# Nanobody substitutions against a DUF4388 domain-containing protein from unclassified Nitrospirota

Target sequence: MARIRSFADVLRELHEAKKSGQLFVLVLESSEDLIRIYLKNGEIYYVSYGSATGQDALDIVEYYTFDNATFVEGSTPPAGVVASNFQTEKFISLMAKADKKVRVP

Starting nanobody, numbered sequentially like the target: DVQLVESGGGLVNPGGSLRLSCAASGRTISSDTMGWFRQAPGKEREFVVAIIQRIIINDAVSLEGRFTISRDNAKNTVYLQINSLRPEDTAVYYCASDGSSLVVDVYDPGSFDYWGQGTLVTVSS

Folding the sequences together gives this model.
């Protein structure tokens, strides 16, 4: 049964558990594109939404309505992507301030 | 009472194709993580492919893209299309589901709550 959780709380859980993998987040505004957030040892190092990546993706996902979220352990981005200099705690705080919610299992 | 029932296995010639079905009852699987695994005689159960929402996770390097998963939500069913069959593909194929976990390790059979009985695929040598 799906549950609604604060996205910031989901991110904090993954961050504190030092998970490595990929968080998939569906959005209501698109049936094709989705948010991909990659973590290594709990730290966000790559984000994409459709063709937008890095800071460009971060700049626009705040305005979307999040739906289903699932984390897959061990997933990595395509070869050749450049890790961004993210501040994981700052992003979590932004998602908390924006009151983003996700649907989780 | 949740059941996953695989079907479509059988004896096939090398180079052929086969589509396996996994019909679910007792729960709606449209938002579940669904996976296909296989177990050859004397070997451990191994990951083939999984689907999470619209995302397919596969081992494309070792399986060379020959295995494709799809989901028909109206029939509460997932499929495994197997192309270019080889004798080493001979195995019992299992369907599995997980609908209770935020964090999924699709490569680990222990991550899945429900399993089917399996369907045997035999590729002649």
């Amino acid at each position: 049964m799906a549950r609604i959780r604060s996205f910031a709380d989901v991110l904090r859980e993954l961050h504190e558990a030092k998970k490595s993998g990929q968080l998939f987040v569906l959005v209501l505004e698109s049936s094709e594109d989705l948010i991909r957030i990659y973590l290594k040892n709990g730290e966000i190092y790559y984000v994409s939404y459709g063709s937008a990546t890095g800071q460009d993706a971060l700049d626009i996902v705040e305005y979307y309505t999040f739906d289903n979220a699932t984390f897959v352990e061990g997933s990595t981005p395509p070869a050749g992507v450049v890790a961004s200099n993210f501040q994981t705690e700052k992003f979590i705080s932004l998602m908390a301030k924006a009151d983003k919610k996700v649907r989780v299992p | 009472d949740v059941q996953l029932v695989e079907s479509g296995g059988g004896l096939v010639n090398p180079g052929g194709s086969l589509r396996l079905s996994c019909a679910a009852s007792g729960r709606t699987i449209s938002s579940d993580t669904m996976g296909w695994f296989r177990q050859a005689p004397g070997k451990e159960r191994e990951f083939v492919v999984a689907i999470i929402q619209r995302i397919i996770i596969n081992d494309a390097v070792s399986l060379e893209g020959r295995f494709t998963i799809s989901r028909d939500n109206a029939k509460n069913t997932v499929y495994l299309q197997i192309n270019s069959l080889r004798p080493e593909d001979t195995a019992v194929y299992y369907c599995a589901s997980d609908g209770s976990s935020l964090v999924v390790d699709v490569y680990d059979p222990g991550s899945f709550d429900y399993w089917g009985q399996g369907t045997l695929v035999t590729v002649s040598s």

All structures and effects described here are computed, and none rests on a binding measurement.

## Trial 1: I57F

With I57F in CDR2, the modelled interaction gets stronger. The binder's Ile57 makes no consistent contact, whereas Phe57 reaches the target's Phe24 and Val72, probably because its longer, flat side chain can cover this hydrophobic strand surface. The variant becomes the running best.

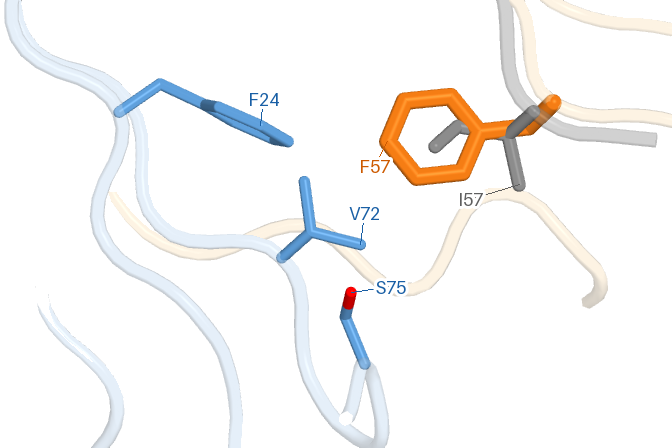
I57F beside target Phe24, Val72 and Ser75, with the old side chain gray, the new one orange and target residues blue. Throughout, dashed lines are the polar contacts of just the one model drawn; a bond that most other predictions lack is treated as absent in the text.

## Trial 2: R54G/S100E

R54G/S100E makes predicted binding much weaker and is discarded. In CDR2, Arg54 hydrogen-bonds to the backbone of target Ser31 and Asp33, while Ser100 in CDR3 only grazes target Pro105. Glycine cannot supply those side-chain bonds, but the variant has no reliable placement, and either substitution could be responsible.

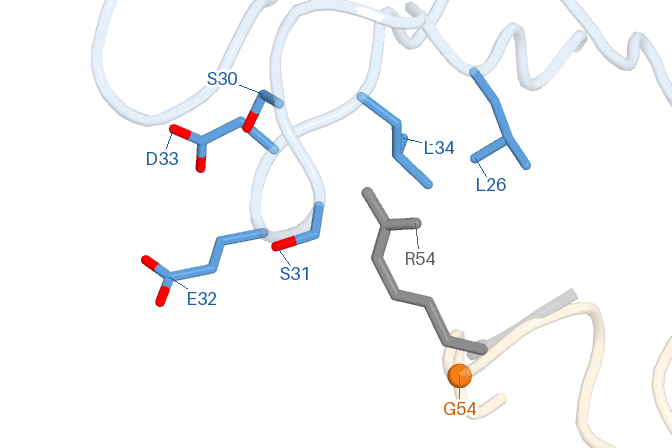
R54G beside target Leu26 and the loop from Ser30 to Leu34.

## Trial 3: F57T/S100N

F57T/S100N is expected to reduce affinity sharply and is also dropped. No dependable binding geometry emerges. Threonine removes the ring lying against target Phe24 and Val72, a plausible cause, although asparagine near target Pro105 may contribute.

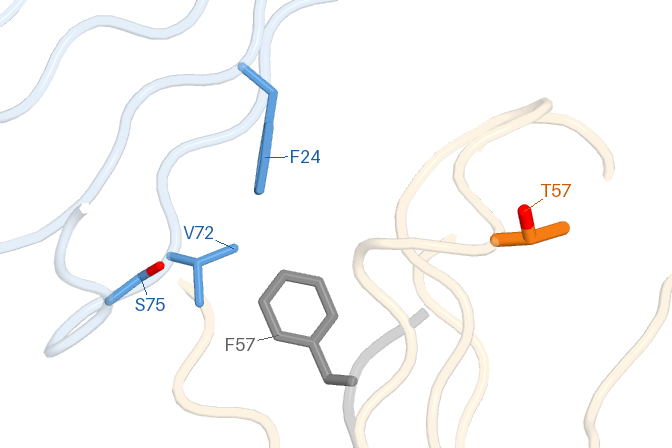
F57T, laid onto the earlier pose, with target Phe24, Val72 and Ser75.

## Trial 4: S101E/D105K

The modelled interface improves with S101E/D105K in CDR3, and both are carried forward. Glu101, like the serine, merely brushes target Pro105. Lys105 replaces an aspartate that hardly meets target Glu73 and forms a salt bridge with it. The binder's Val104 and Val106 also gain contact with target Thr70 and Val72, respectively. Charge complementarity is the likely explanation, though neither substitution is tested alone.

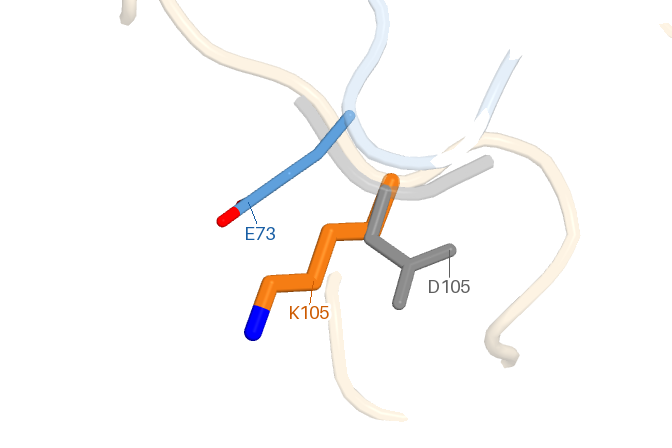
D105K beside target Glu73.

## Trial 5: S100P

Predicted binding is much stronger with S100P, which joins the running best. Pro100 rests against target Pro105, which serine only skims. The binder's Leu102 also gains contact with target Val104, and its Tyr107 with target Gly74. Proline may both add nonpolar surface and stiffen CDR3 in a suitable shape.

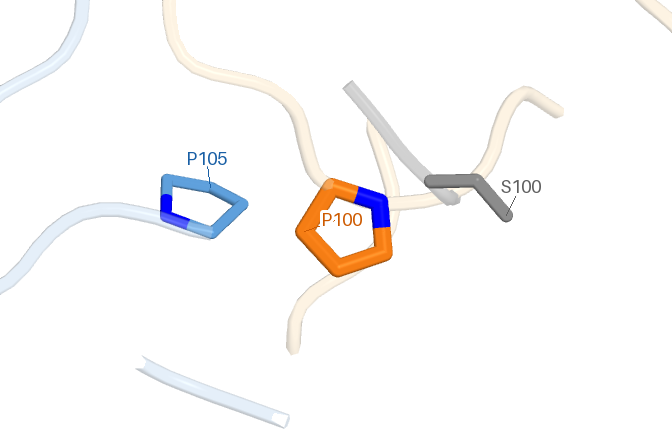
S100P beside target Pro105, with the old binder laid onto the new pose.

## Trial 6: Q53I/I55L

Under Q53I/I55L in CDR2, the modelled interface deteriorates markedly, and the pair is rejected. Ile53 keeps glutamine's contact with target Leu26 and adds Asn68, while Leu55 still meets target Phe24 and Leu34. However, binder residues Ile52, Val104 and Tyr107 lose target Phe24, Thr70 and Gly74, respectively. Altered branching may shift how the binder sits.

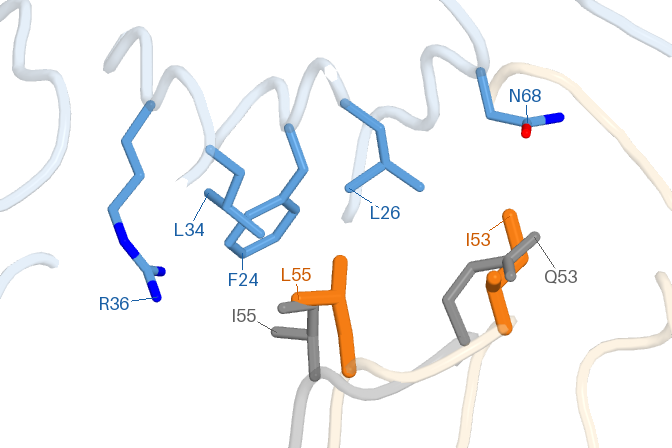
Q53I/I55L among target Phe24, Leu26, Leu34, Arg36 and Asn68.

## Trial 7: V104I

V104I in CDR3 is expected to reduce affinity, so valine stays. The binder's Val104 lies against target Thr70 and Val72 and makes backbone hydrogen bonds with target Phe71 and Glu73, pairing with that strand. Isoleucine retains the bonds but loses the side-chain contacts, suggesting little room for an extra carbon.

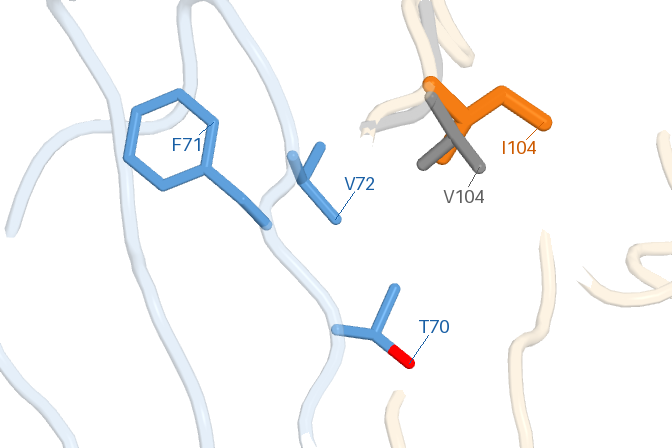
V104I beside target Thr70, Phe71 and Val72.

## Trial 8: R54I/V104F

With R54I/V104F, the modelled interaction gets far weaker, and neither is kept. The binder can no longer be placed with confidence. Isoleucine cannot reproduce Arg54's hydrogen bonds to the target loop around Ser31, and phenylalanine may crowd target Thr70 and Val72. Their effects cannot be separated.

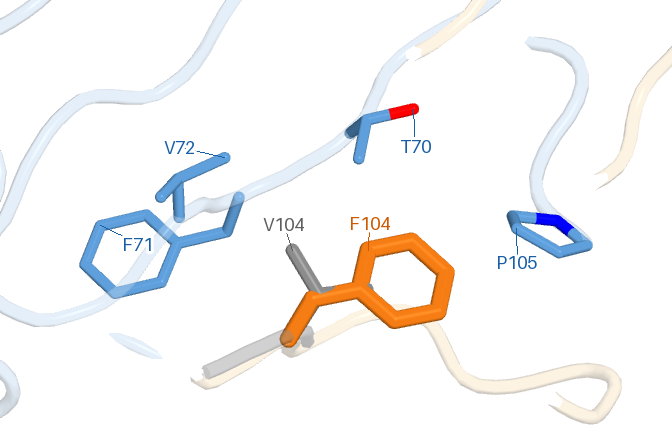
V104F near target Thr70, Phe71, Val72 and Pro105.

## Trial 9: V104Y

V104Y alone makes predicted binding much weaker and is set aside. The backbone bonds to target Phe71 and Glu73 survive, but contact with Thr70 and Val72 disappears, and the binder's Tyr107 loses target Ser75. This reinforces the inference that the site suits a compact side chain.

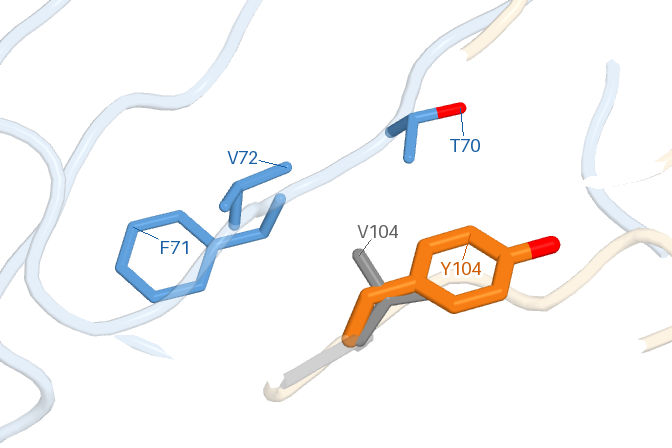
V104Y beside target Thr70, Phe71 and Val72.

## Trial 10: L102N/V103L

A large loss of affinity is expected from L102N/V103L in CDR3, leaving the running best unchanged. The binder's Leu102 contacts target Val10 and Val104, and its Val103 contacts target Phe71 and Glu73. The variant has no trustworthy pose. Polar asparagine probably suits those nonpolar valines poorly, though the larger Leu103 may also interfere.

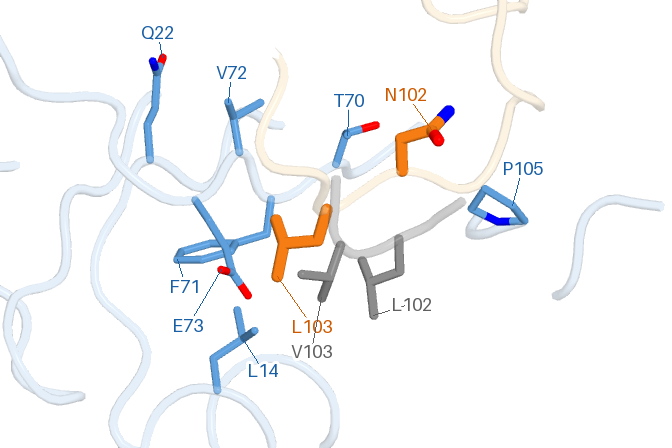
L102N/V103L, laid onto the earlier pose, near target Leu14, Gln22, Thr70 to Glu73 and Pro105.

## Trial 11: I52G

The modelled interface deteriorates severely with I52G in CDR2, which is not retained. Ile52 sits against target Phe24 and Thr70, and with glycine no reliable complex is predicted. Removing the side chain probably leaves a gap and loosens the loop.

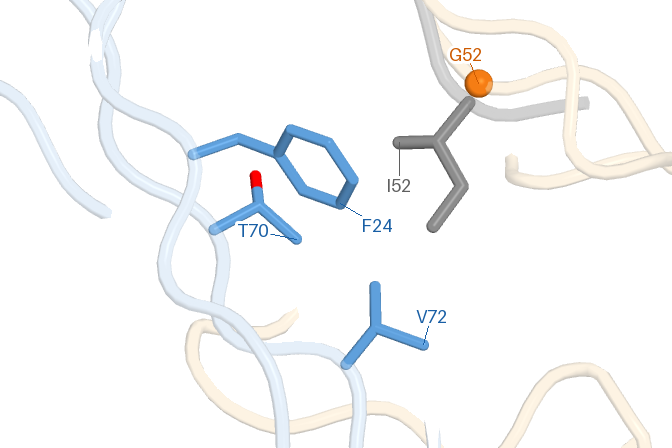
I52G beside target Phe24, Thr70 and Val72.

## Trial 12: L102Y

Predicted binding is weaker with L102Y, so leucine remains. Tyr102 preserves the contacts with target Val10 and Val104 and the backbone bond to Phe71. Elsewhere, the binder's Ile52 and Val104 lose target Thr70, and its Gln53 loses target Leu26. Accommodating a hydroxyl in nonpolar surroundings may displace the binder.

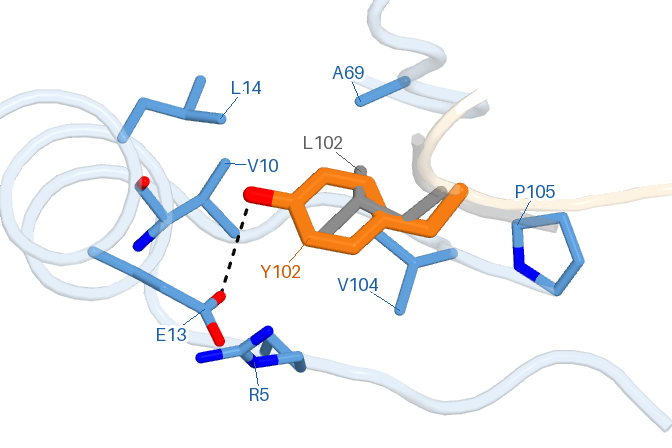
L102Y near target Val10, Glu13, Leu14, Ala69 and Val104.

## Trial 13: R54T

R54T weakens the modelled interaction and is not adopted. Arg54 lies along target Ser31 and Glu32 and bonds to the backbone of Ser31 and Asp33. Threonine, apparently too short, makes no lasting contact, and the binder's Gln53 loses target Leu26. This single substitution shows the arginine's contribution in the model.

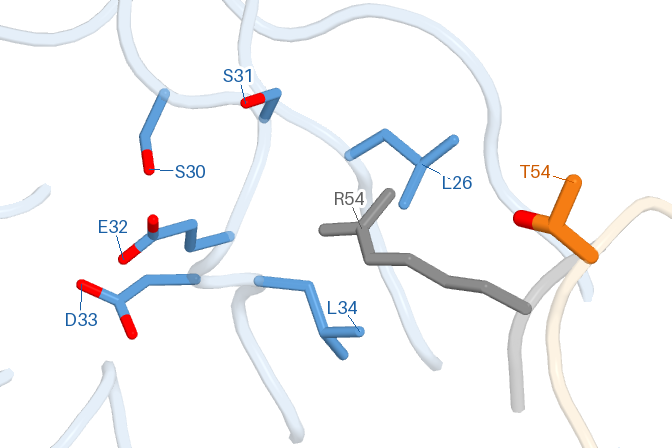
R54T beside target Leu26 and the loop from Ser30 to Leu34.

## Trial 14: Q53S

Q53S is expected to reduce affinity substantially, and glutamine is retained. Serine scarcely reaches target Leu26, against which Gln53 rests. The binder's Ile52 also loses target Phe24, and its Val103 loses target Glu73. Position 53 seems to need enough bulk to support the surrounding interface.

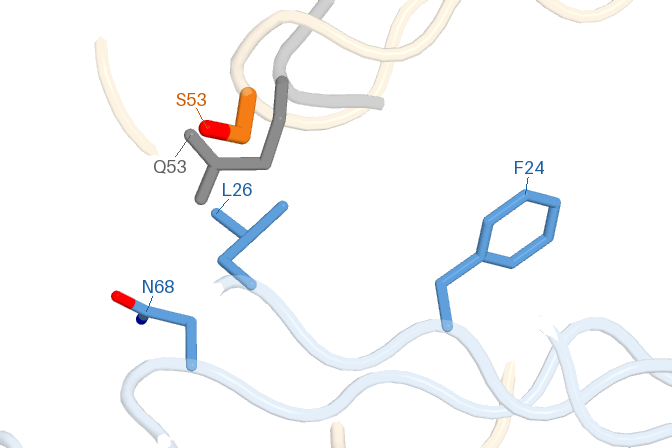
Q53S beside target Phe24, Leu26 and Asn68.

## Trial 15: F57S/K105A

Predicted binding becomes far weaker with F57S/K105A, and the variant is discarded. It removes both the ring covering target Phe24, Val72 and Ser75 and the positive side chain beside target Glu73. No convincing pose remains, and either loss could account for this.

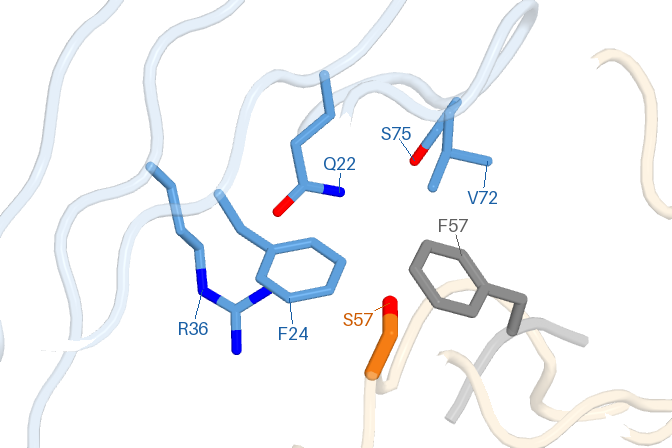
F57S, laid onto the earlier pose, near target Gln22, Phe24, Arg36, Val72 and Ser75.

## Trial 16: F57M/V103T

F57M/V103T causes the modelled interface to deteriorate greatly and is not carried forward. Met57 keeps target Phe24 but loses Val72 and Ser75, while Thr103 preserves valine's contacts. The binder's Arg54 gains target Leu26 but loses its bond to Asp33, and binder Gln53 and Val106 lose target Leu26 and Val72, respectively. Methionine may cover the surface less well than a ring, although threonine's polarity could also matter.

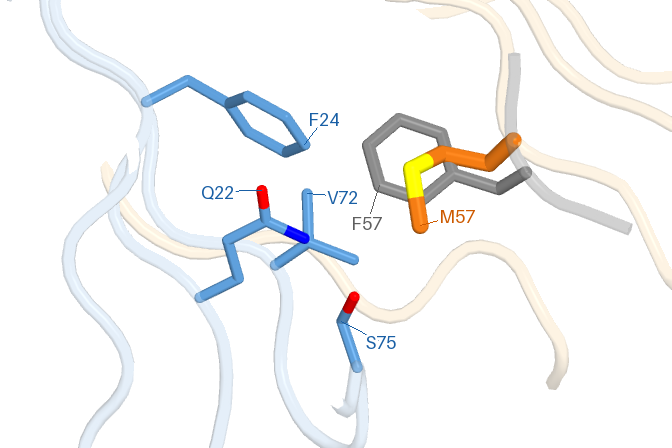
F57M near target Gln22, Phe24, Val72 and Ser75.

## Trial 17: I52V/L102F

I52V/L102F is expected to enhance affinity and becomes the running best. Val52 keeps isoleucine's contacts with target Phe24 and Thr70. Phe102 retains leucine's contacts and extends to target Leu14, Leu23, Ala69, Thr70 and Phe71. Meanwhile, the binder's Gln53 moves from target Leu26 to Phe24, and its Arg54 loses the bond to target Asp33. A ring without tyrosine's hydroxyl plausibly fills this hydrophobic pocket better, though Val52 may share the credit.

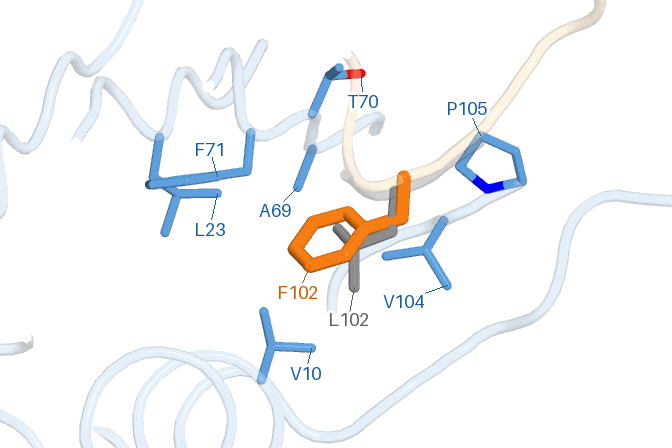
L102F among target Val10, Leu23, Ala69, Thr70, Phe71, Val104 and Pro105.

## Trial 18: E101Y/V104L

The modelled interaction gets much weaker with E101Y/V104L, and both are rejected. Tyr101, like glutamate, remains marginal to the interface. Leu104 keeps the backbone bonds and target Thr70 but loses Val72, while binder Gln53 and Tyr107 lose target Phe24 and Ser75, respectively. This fits a size limit at binder position 104 without isolating it.

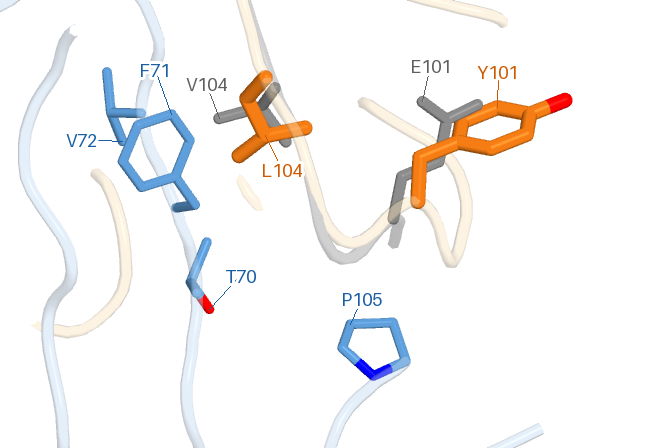
E101Y/V104L near target Thr70, Phe71, Val72 and Pro105.

## Trial 19: S31T/Q53F

S31T/Q53F leaves predicted binding essentially unchanged, so the running best stands. Neither serine nor threonine at CDR1 position 31 engages the target consistently. Phe53 keeps target Phe24 and adds Leu26 and Asn68, but the binder's Tyr107 loses target Gly74. The added contacts bring no evident net benefit.

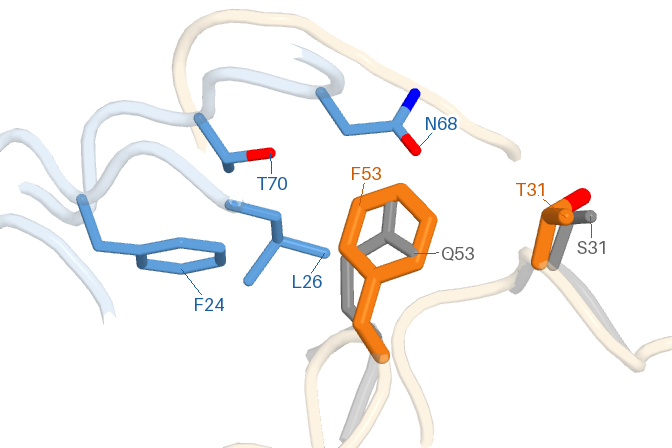
S31T/Q53F, with target Phe24, Leu26, Asn68 and Thr70.

## What the target wants from a binder

The best design comes from trial 17 and carries I52V/I57F/S100P/S101E/L102F/D105K. Its interface is modelled with confidence, and its predicted binding is much stronger than that of the starting nanobody.

Final sequence: DVQLVESGGGLVNPGGSLRLSCAASGRTISSDTMGWFRQAPGKEREFVVAIVQRIIFNDAVSLEGRFTISRDNAKNTVYLQINSLRPEDTAVYYCASDGPEFVVKVYDPGSFDYWGQGTLVTVSS

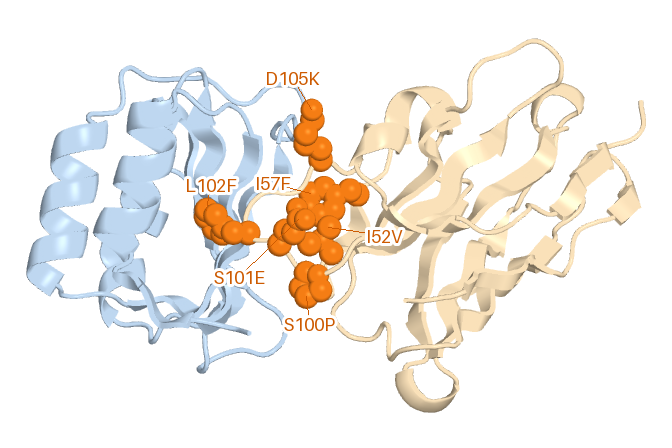
The final complex, with the target pale blue, the binder pale orange and side chains that differ from the start as orange spheres.

The predictions favor a CDR3 whose backbone pairs with the target strand at Phe71 and Glu73. Along this loop, they favor proline at binder position 100 against target Pro105, phenylalanine at 102 in the pocket lined by target Val10, Leu14 and Leu23, and compact valine at 104. Lysine at 105 suits the acidic target Glu73, although the final model shows contact without a salt bridge.

In CDR2, they favor hydrophobic coverage of target Phe24 by a branched residue at 52, isoleucine at 55 and phenylalanine at 57. Position 53 accepts glutamine or phenylalanine, and arginine at 54 supplies hydrogen bonds to the target backbone at Ser31 and Glu32.

The predictions argue against enlarging binder Val104, placing tyrosine at 102, or cutting positions 52, 53 and 54 down to glycine, serine and threonine, respectively. Replacing Phe57 also looks unfavorable, though that evidence comes only from paired substitutions.